# Mutations in a minibinder against a mycobacterial polyketide cyclase

The target is a polyketide cyclase from Mycobacterium.

Target sequence: MILTADRQIAASPAAVWELLVDLDAWPKWGPTIRGARLDEPHTELGLHATGMVQTSLLVSAPFEVTEFDPGRSWAWKVAGVPATRHRVDPVGDGARVSMSVPWWAAPYLTVCSIAVRRIDAMLTGA

Starting binder sequence: MKWTDKMSEEDKKDFKKFMLIFFSSADNLEELFDGSKELMEAKGLTEEEYEAMKKDAIELYKEIKQ

Computed backbone of the complex, before any changes:
């Protein structure tokens, strides 16, 4: 069972996707993320890409991308734990962004809900 | 009866790690649950079921923090 927060955004799916895969953008929309970097030799997010994510001043964790469908979705494990799945779908002239977690991570839906609202604000000013 | 009783042992291990990693900056897990309350009630949980789930999750999280 997967729990999902989503939002329809009046912006192109490509614009949403760019925010989802740009590690420098993650702290801007991800309220639990302070920073992230890819391990060499990776230069961009992709299937099996690895890196580090910083979630607080004292906590950083390794991540691995476990699903990657360019322009559509990606998901990861963080310290070996299944974490969020990120997805964008075209809807008319705009997009629907979705972020999903395993059911046992229900409290994180608040974080996901904030994140999709922030992405909307970043792209539309709303 | 406990929400955590529905978890496999693997789910419990994953839950504990997930909470330590992503909620390490959270000063109050209750605030995160309170923010999800409307979403959970929209999915059909009664207020009593929601509060029980919240209590169980906080107790499980405290076991890993010690």
């Amino acid at each position: 069972m997967i729990l999902t927060a989503d939002r329809q955004i009046a912006a192109s799916p490509a614009a949403v996707w760019e925010l989802l895969v740009d590690l420098d953008a993650w702290p801007k929309w991800g309220p639990t993320i302070r920073g992230a970097r890819l391990d060499e030799p990776h230069t961009e997010l992709g299937l099996h890409a690895t890196g580090m994510v910083q979630t607080s001043l004292l906590v950083s964790a390794p991540f691995e991308v476990t699903e990657f469908d360019p322009g559509r979705s990606w998901a990861w494990k963080v310290a070996g734990v299944p974490a969020t799945r990120h997805r964008v779908d075209p809807v008319g002239d705009g997009a629907r962004v979705s972020m999903s977690v395993p059911w046992w991570a229900a409290p994180y839906l608040t974080v996901c809900s904030i994140a999709v609202r922030r992405i909307d604000a970043m792209l539309t000013g709303a | 009866m406990k929400w955590t009783d529905k978890m496999s042992e693997e789910d419990k291990k994953d839950f504990k790690k997930f909470m330590l990693i992503f909620f390490s900056s959270a000063d109050n897990l209750e605030e995160l649950f309170d923010g999800s309350k409307e979403l959970m009630e929209a999915k059909g949980l009664t207020e009593e079921e929601y509060e029980a789930m919240k209590k169980d999750a906080i107790e499980l999280y405290k076991e890993i923090k010690q």

All structures and binding effects described here are computed, not measured.

## K43→N

K43, in the binder's second helix, has no lasting contact with the target. Compared with the starting design, K43→N produces much tighter predicted binding, and this design becomes the baseline. Asparagine rests against target L3 and hydrogen-bonds to the backbone of T4. Its short amide probably suits this strand better than a long, flexible lysine.

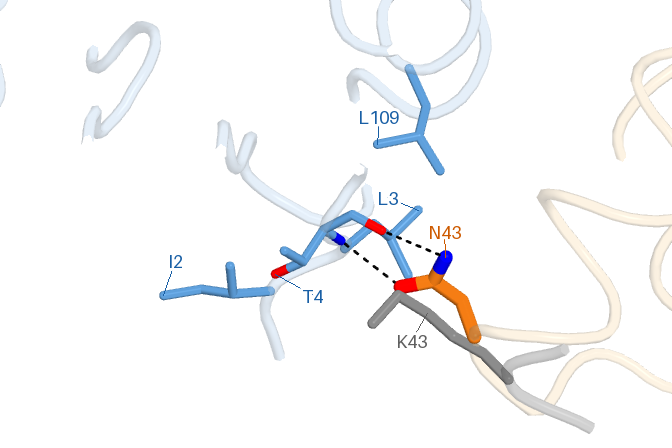
K43→N near target I2, L3, T4 and L109, with the old binder overlaid on the new pose, the old side chain gray, the new one orange and target residues blue. Each close-up shows one of several predicted models, with close polar atoms joined by dashes; only those that persist from model to model count as bonds in the text.

## F22→L

F22, in the binder's first helix, lies against target T55, V78 and Y108. With F22→L present, the binder's grip is predicted to stay about the same, and the baseline stands. Leucine keeps only Y108 of those partners but gains a backbone hydrogen bond to target T32, which may offset the loss.

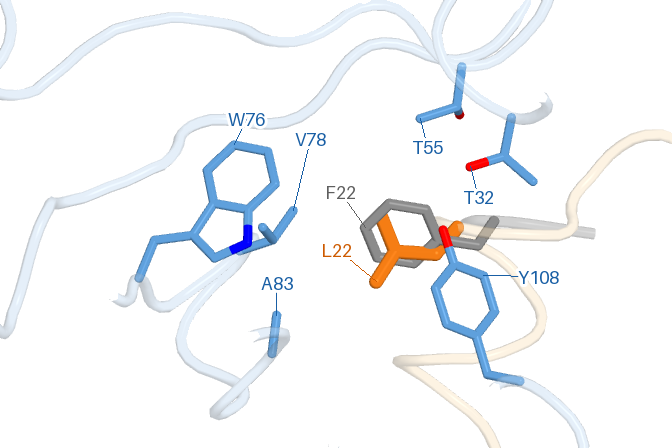
F22→L among target T32, T55, V78 and Y108.

## L39→E

Binder L39, in the second helix, touches target A5 and L109. When L39→E modifies the binder, its predicted affinity falls, so leucine stays. Glutamate still meets L109 and hydrogen-bonds to target S113, but loses A5. The new bond probably cannot repay the cost of placing a charge against nonpolar side chains.

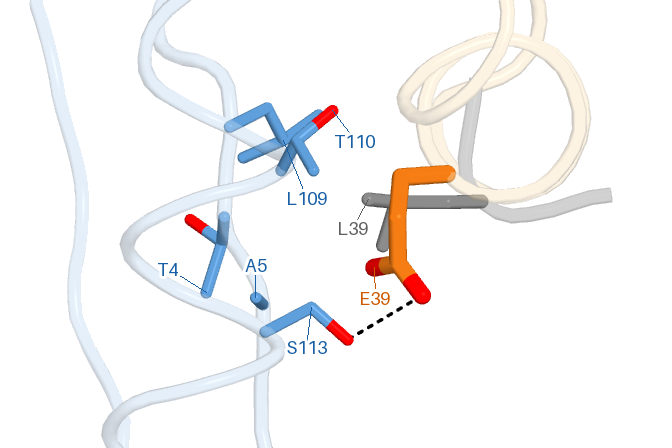
L39→E beside target A5, L109 and S113.

## F22→Y

F22→Y adds a hydroxyl to the binder ring that meets target T55, V78 and Y108. The computed effect on binding is neutral, and phenylalanine is retained. Tyrosine keeps T55 and Y108 but not V78. All three residues tried here reach Y108, suggesting that a sizable hydrophobic group matters more than its exact shape.

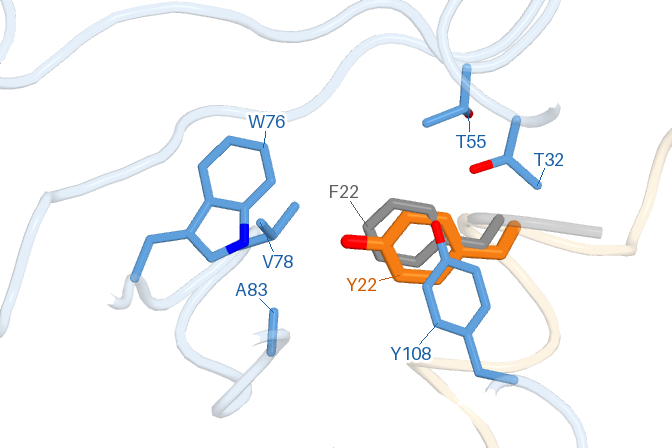
F22→Y among target T55, V78 and Y108.

## N43→E

Binder N43 touches target L3 and bonds to the T4 backbone. Introduced into the baseline, N43→E produces a predicted loss in binding and is dropped. Glutamate makes the same contacts, so these do not explain the loss. Its charge or extra length may fit poorly beside the strand.

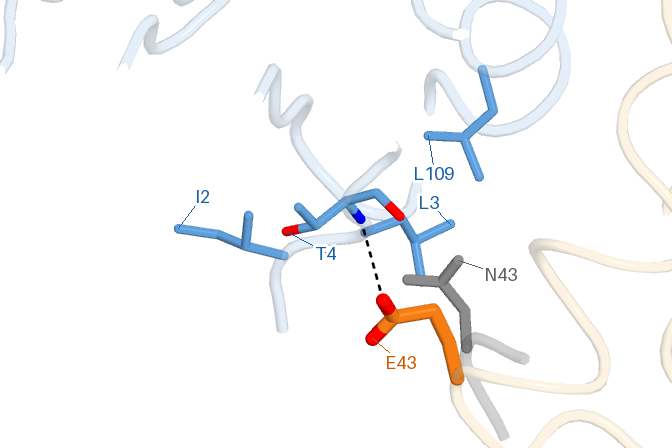
N43→E beside target L3 and T4.

## N43→Y

N43→Y places an aromatic ring at the same binder position, against target L3 and T4. Relative to the baseline, it produces much looser predicted binding, and asparagine stays. Tyrosine preserves both interactions, but binder M40 loses target L109 and binder I21 loses A61. The ring may shift the binder; taken together, the variants here suggest a preference for a small, neutral side chain.

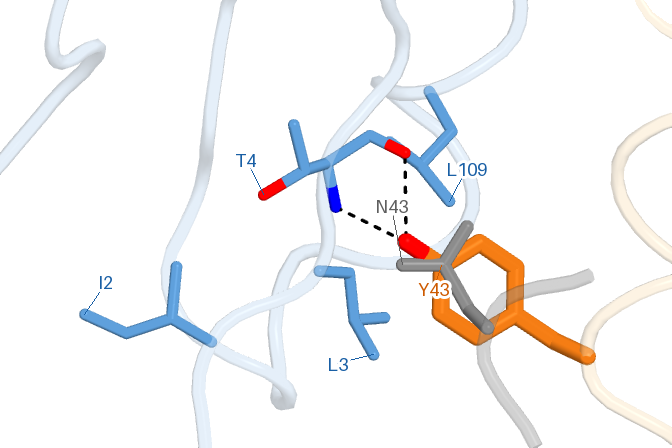
N43→Y beside target L3 and T4.

## D14→N

D14, in the binder's first helix, sits against target V81 and W104. Provided D14→N is present, the binder's hold is expected to tighten, and the design becomes the baseline. Asparagine has the same partners and nearly the same shape. The likely benefit is the removal of a negative charge from hydrophobic surroundings.

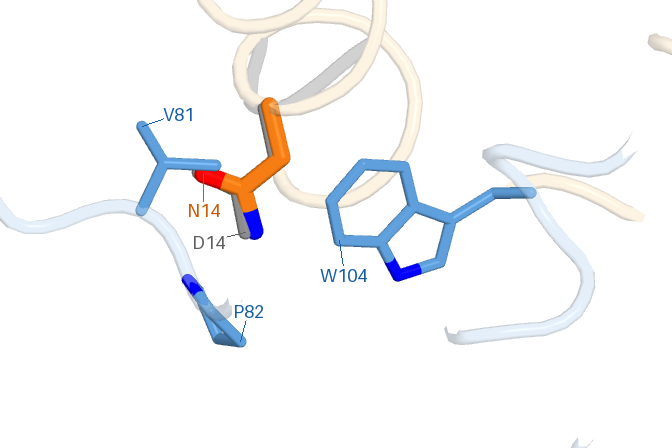
D14→N near target V81, P82 and W104.

## E51→Q

E51, in the binder's third helix, makes no persistent contact with the target. With E51→Q, predicted affinity falls sharply, and the mutation is discarded. Glutamine makes no such contact either, while binder I21, L32 and L39 lose target A61, P107 and S113, respectively. Nothing local explains this, though an indirect effect on the binder's fold or pose is possible.

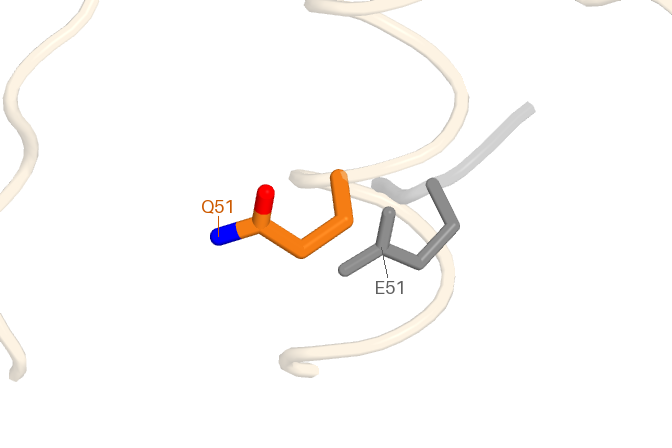
E51→Q, with no target residue near enough to be shown.

## M40→I

M40, in the binder's second helix, contacts target L109. The computed verdict on M40→I is unfavorable, so methionine remains in this baseline. Isoleucine meets target A106 instead, and binder S36 gains hydrogen bonds to P107 and T110. However, binder K6, F15 and M19 lose target W103, P107 and A105, respectively. Gains along the second helix may come at the expense of the first.

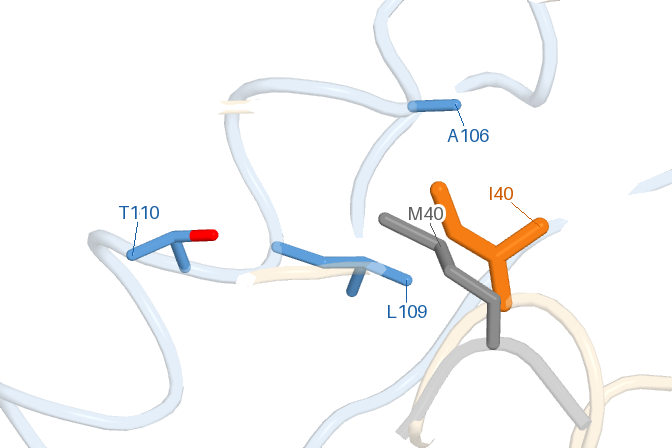
M40→I near target A106, L109 and T110.

## I21→T

I21, in the binder's first helix, touches target A61 and V78 and forms a backbone hydrogen bond to T55. In the baseline, I21→T produces a large predicted loss in binding and is not kept. Threonine preserves the hydrogen bond but loses both nonpolar contacts. It is probably too small and polar to cover this patch.

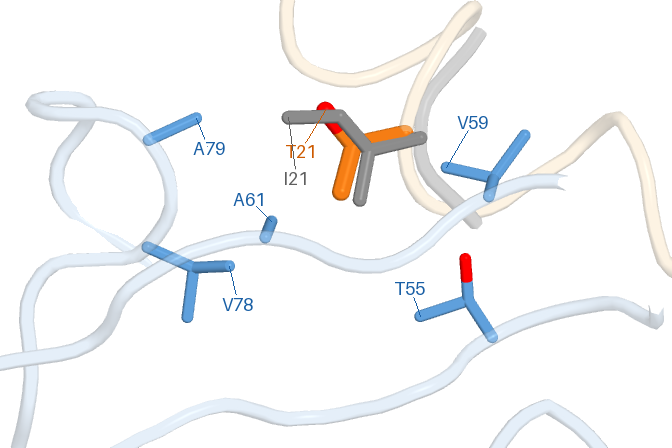
I21→T among target T55, A61 and V78.

## A57→L

A57, in the binder's third helix, only grazes target P107. Compared with the baseline, A57→L produces tighter predicted binding and is carried forward. Leucine reaches target W103 and W104, plausibly covering aromatic surface that alanine is too short to meet. Nearby contacts rearrange: binder W3 trades target W104 for M1, and binder M40 gains L3.

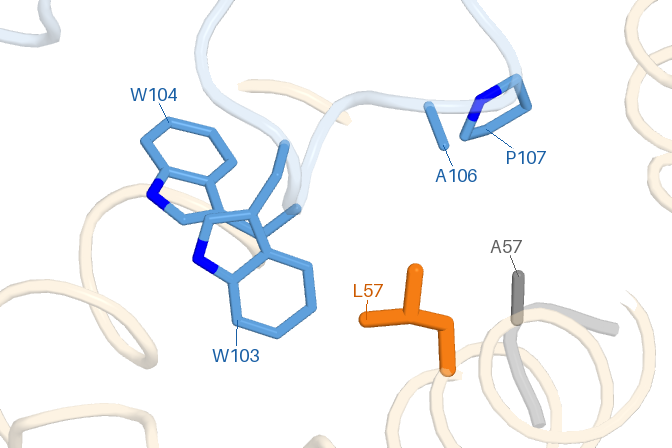
A57→L beside target W103, W104 and P107.

## F15→H

F15, in the binder's first helix, rests on target W104. Once F15→H is present, the modelled hold loosens greatly, and the baseline is unchanged. Histidine still touches W104 and adds a hydrogen bond to its backbone, while binder L29 and F33 lose target P107. The polar ring probably replaces phenylalanine poorly in this hydrophobic cluster, despite the added bond.

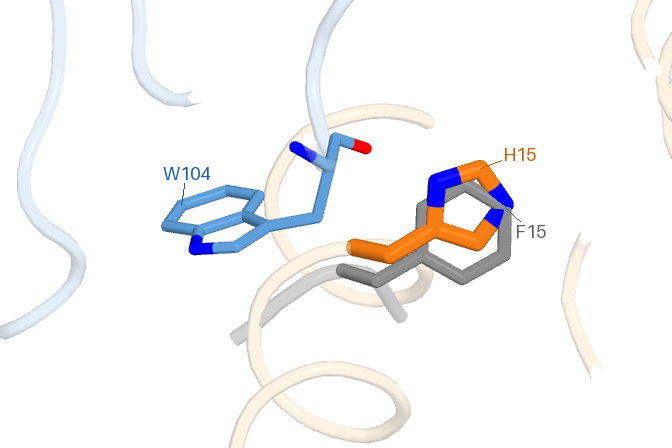
F15→H against target W104.

## N14→A

Binder N14 lies against target V81 and W104. When N14→A shortens it, predicted affinity holds roughly steady, and asparagine is kept. Alanine retains both partners. The amide thus seems dispensable, supporting the inference that the earlier gain here comes from removing aspartate's charge.

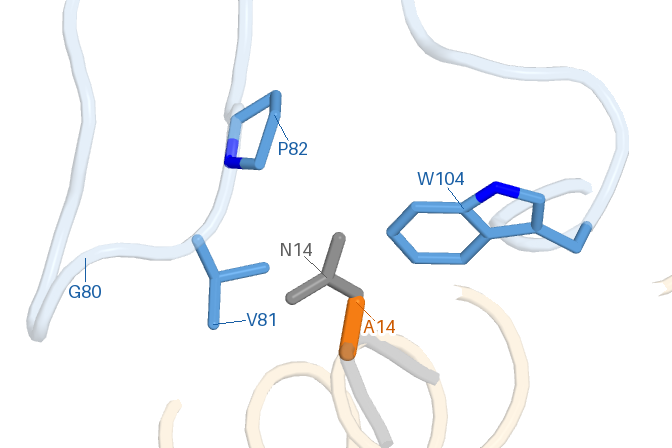
N14→A near target V81, P82 and W104.

## I21→W

In the current baseline, binder I21 touches target V78 and bonds through its backbone to T55. For I21→W, the computed call on binding is neutral, and isoleucine stays. Tryptophan loses V78 and the hydrogen bond but leans against T55 and Y108, while binder F18 loses target V81 and A83. Set beside threonine, this suggests that hydrophobic bulk matters more here than the backbone bond.

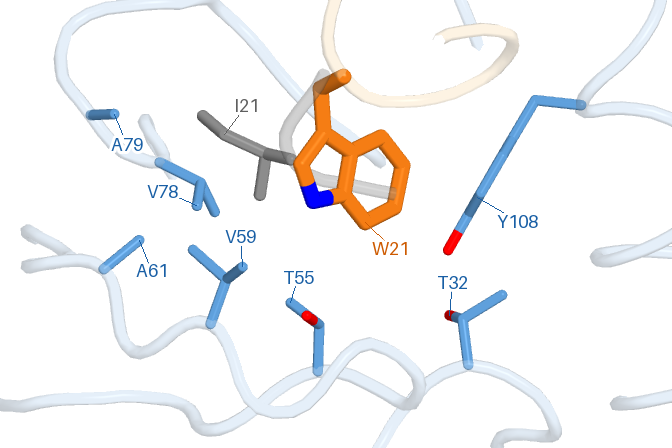
I21→W among target T55, V78 and Y108.

## F23→N

F23, in the loop after the binder's first helix, contacts target P107, Y108 and V111. Introduced into the baseline, F23→N produces little net change in predicted binding and is not adopted. Asparagine has no lasting target contact, although binder L32 gains T110. The contacts do not readily explain this tolerance; the ring may contribute less than its position suggests.

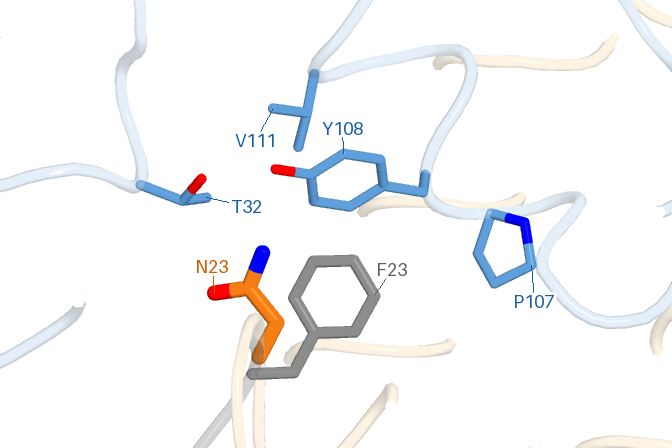
F23→N near target P107, Y108 and V111.

## M40→I revisited

The baseline now contains L57, and binder M40 touches target L3 as well as L109. Against this baseline, M40→I produces tighter predicted binding and is kept. Isoleucine again moves to target A106, and binder S36 again bonds to the P107 backbone, while binder D11 loses W104 and M19 loses P107. Only A57→L separates this background from the earlier one, so the reversal appears to depend on it. Leucine's hold on the target tryptophans may let the second helix adjust at less cost.

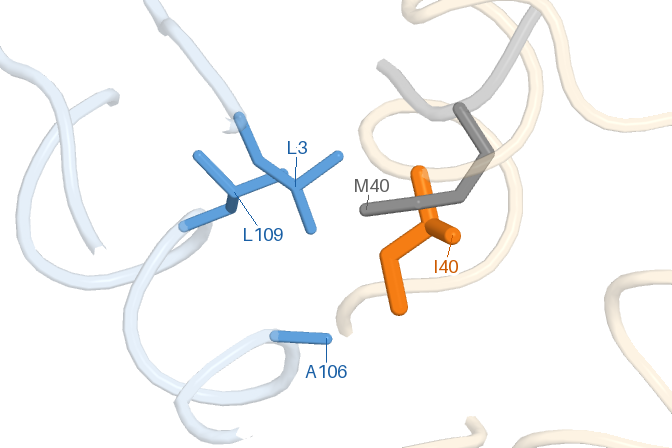
M40→I near target L3, A106 and L109.

## The resulting design

The best design overall combines D14→N, M40→I, K43→N and A57→L. It is predicted to bind much more tightly than the starting design, with a confidently modelled interface.

Final binder sequence: MKWTDKMSEEDKKNFKKFMLIFFSSADNLEELFDGSKELIEANGLTEEEYEAMKKDLIELYKEIKQ

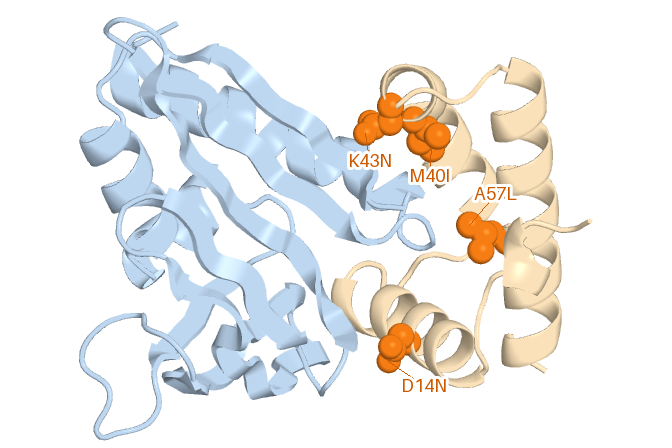
The whole final complex, with the target pale blue, the binder pale orange and side chains that differ from the start as orange spheres.

## What this target wants from a binder

The predictions favor hydrophobic coverage of target W103 and W104 and the helix that follows them. Binder W3, M7, F15 and L57 surround the tryptophans, with phenylalanine preferred to histidine at 15 and leucine to alanine at 57. Binder F18, never mutated, spans target V81, A83, W104, A105 and Y108. Position 14 favors an uncharged residue, either asparagine or alanine.

Near target T55, V78 and Y108, binder positions 21 and 22 favor substantial hydrophobic side chains but tolerate different shapes, while position 23 accepts even asparagine. In the binder's second helix, the predictions favor leucine at 39 against target L109, and asparagine at 43 against L3 and the T4 backbone. Isoleucine at 40 is favored only with L57 present.

The predictions argue against negative charge at binder positions 14, 39 and 43, lysine or tyrosine at 43, threonine at 21, and trading hydrophobic character for a hydrogen bond at 15 or 39. They also favor keeping binder E51, although it has no steady contact with the target.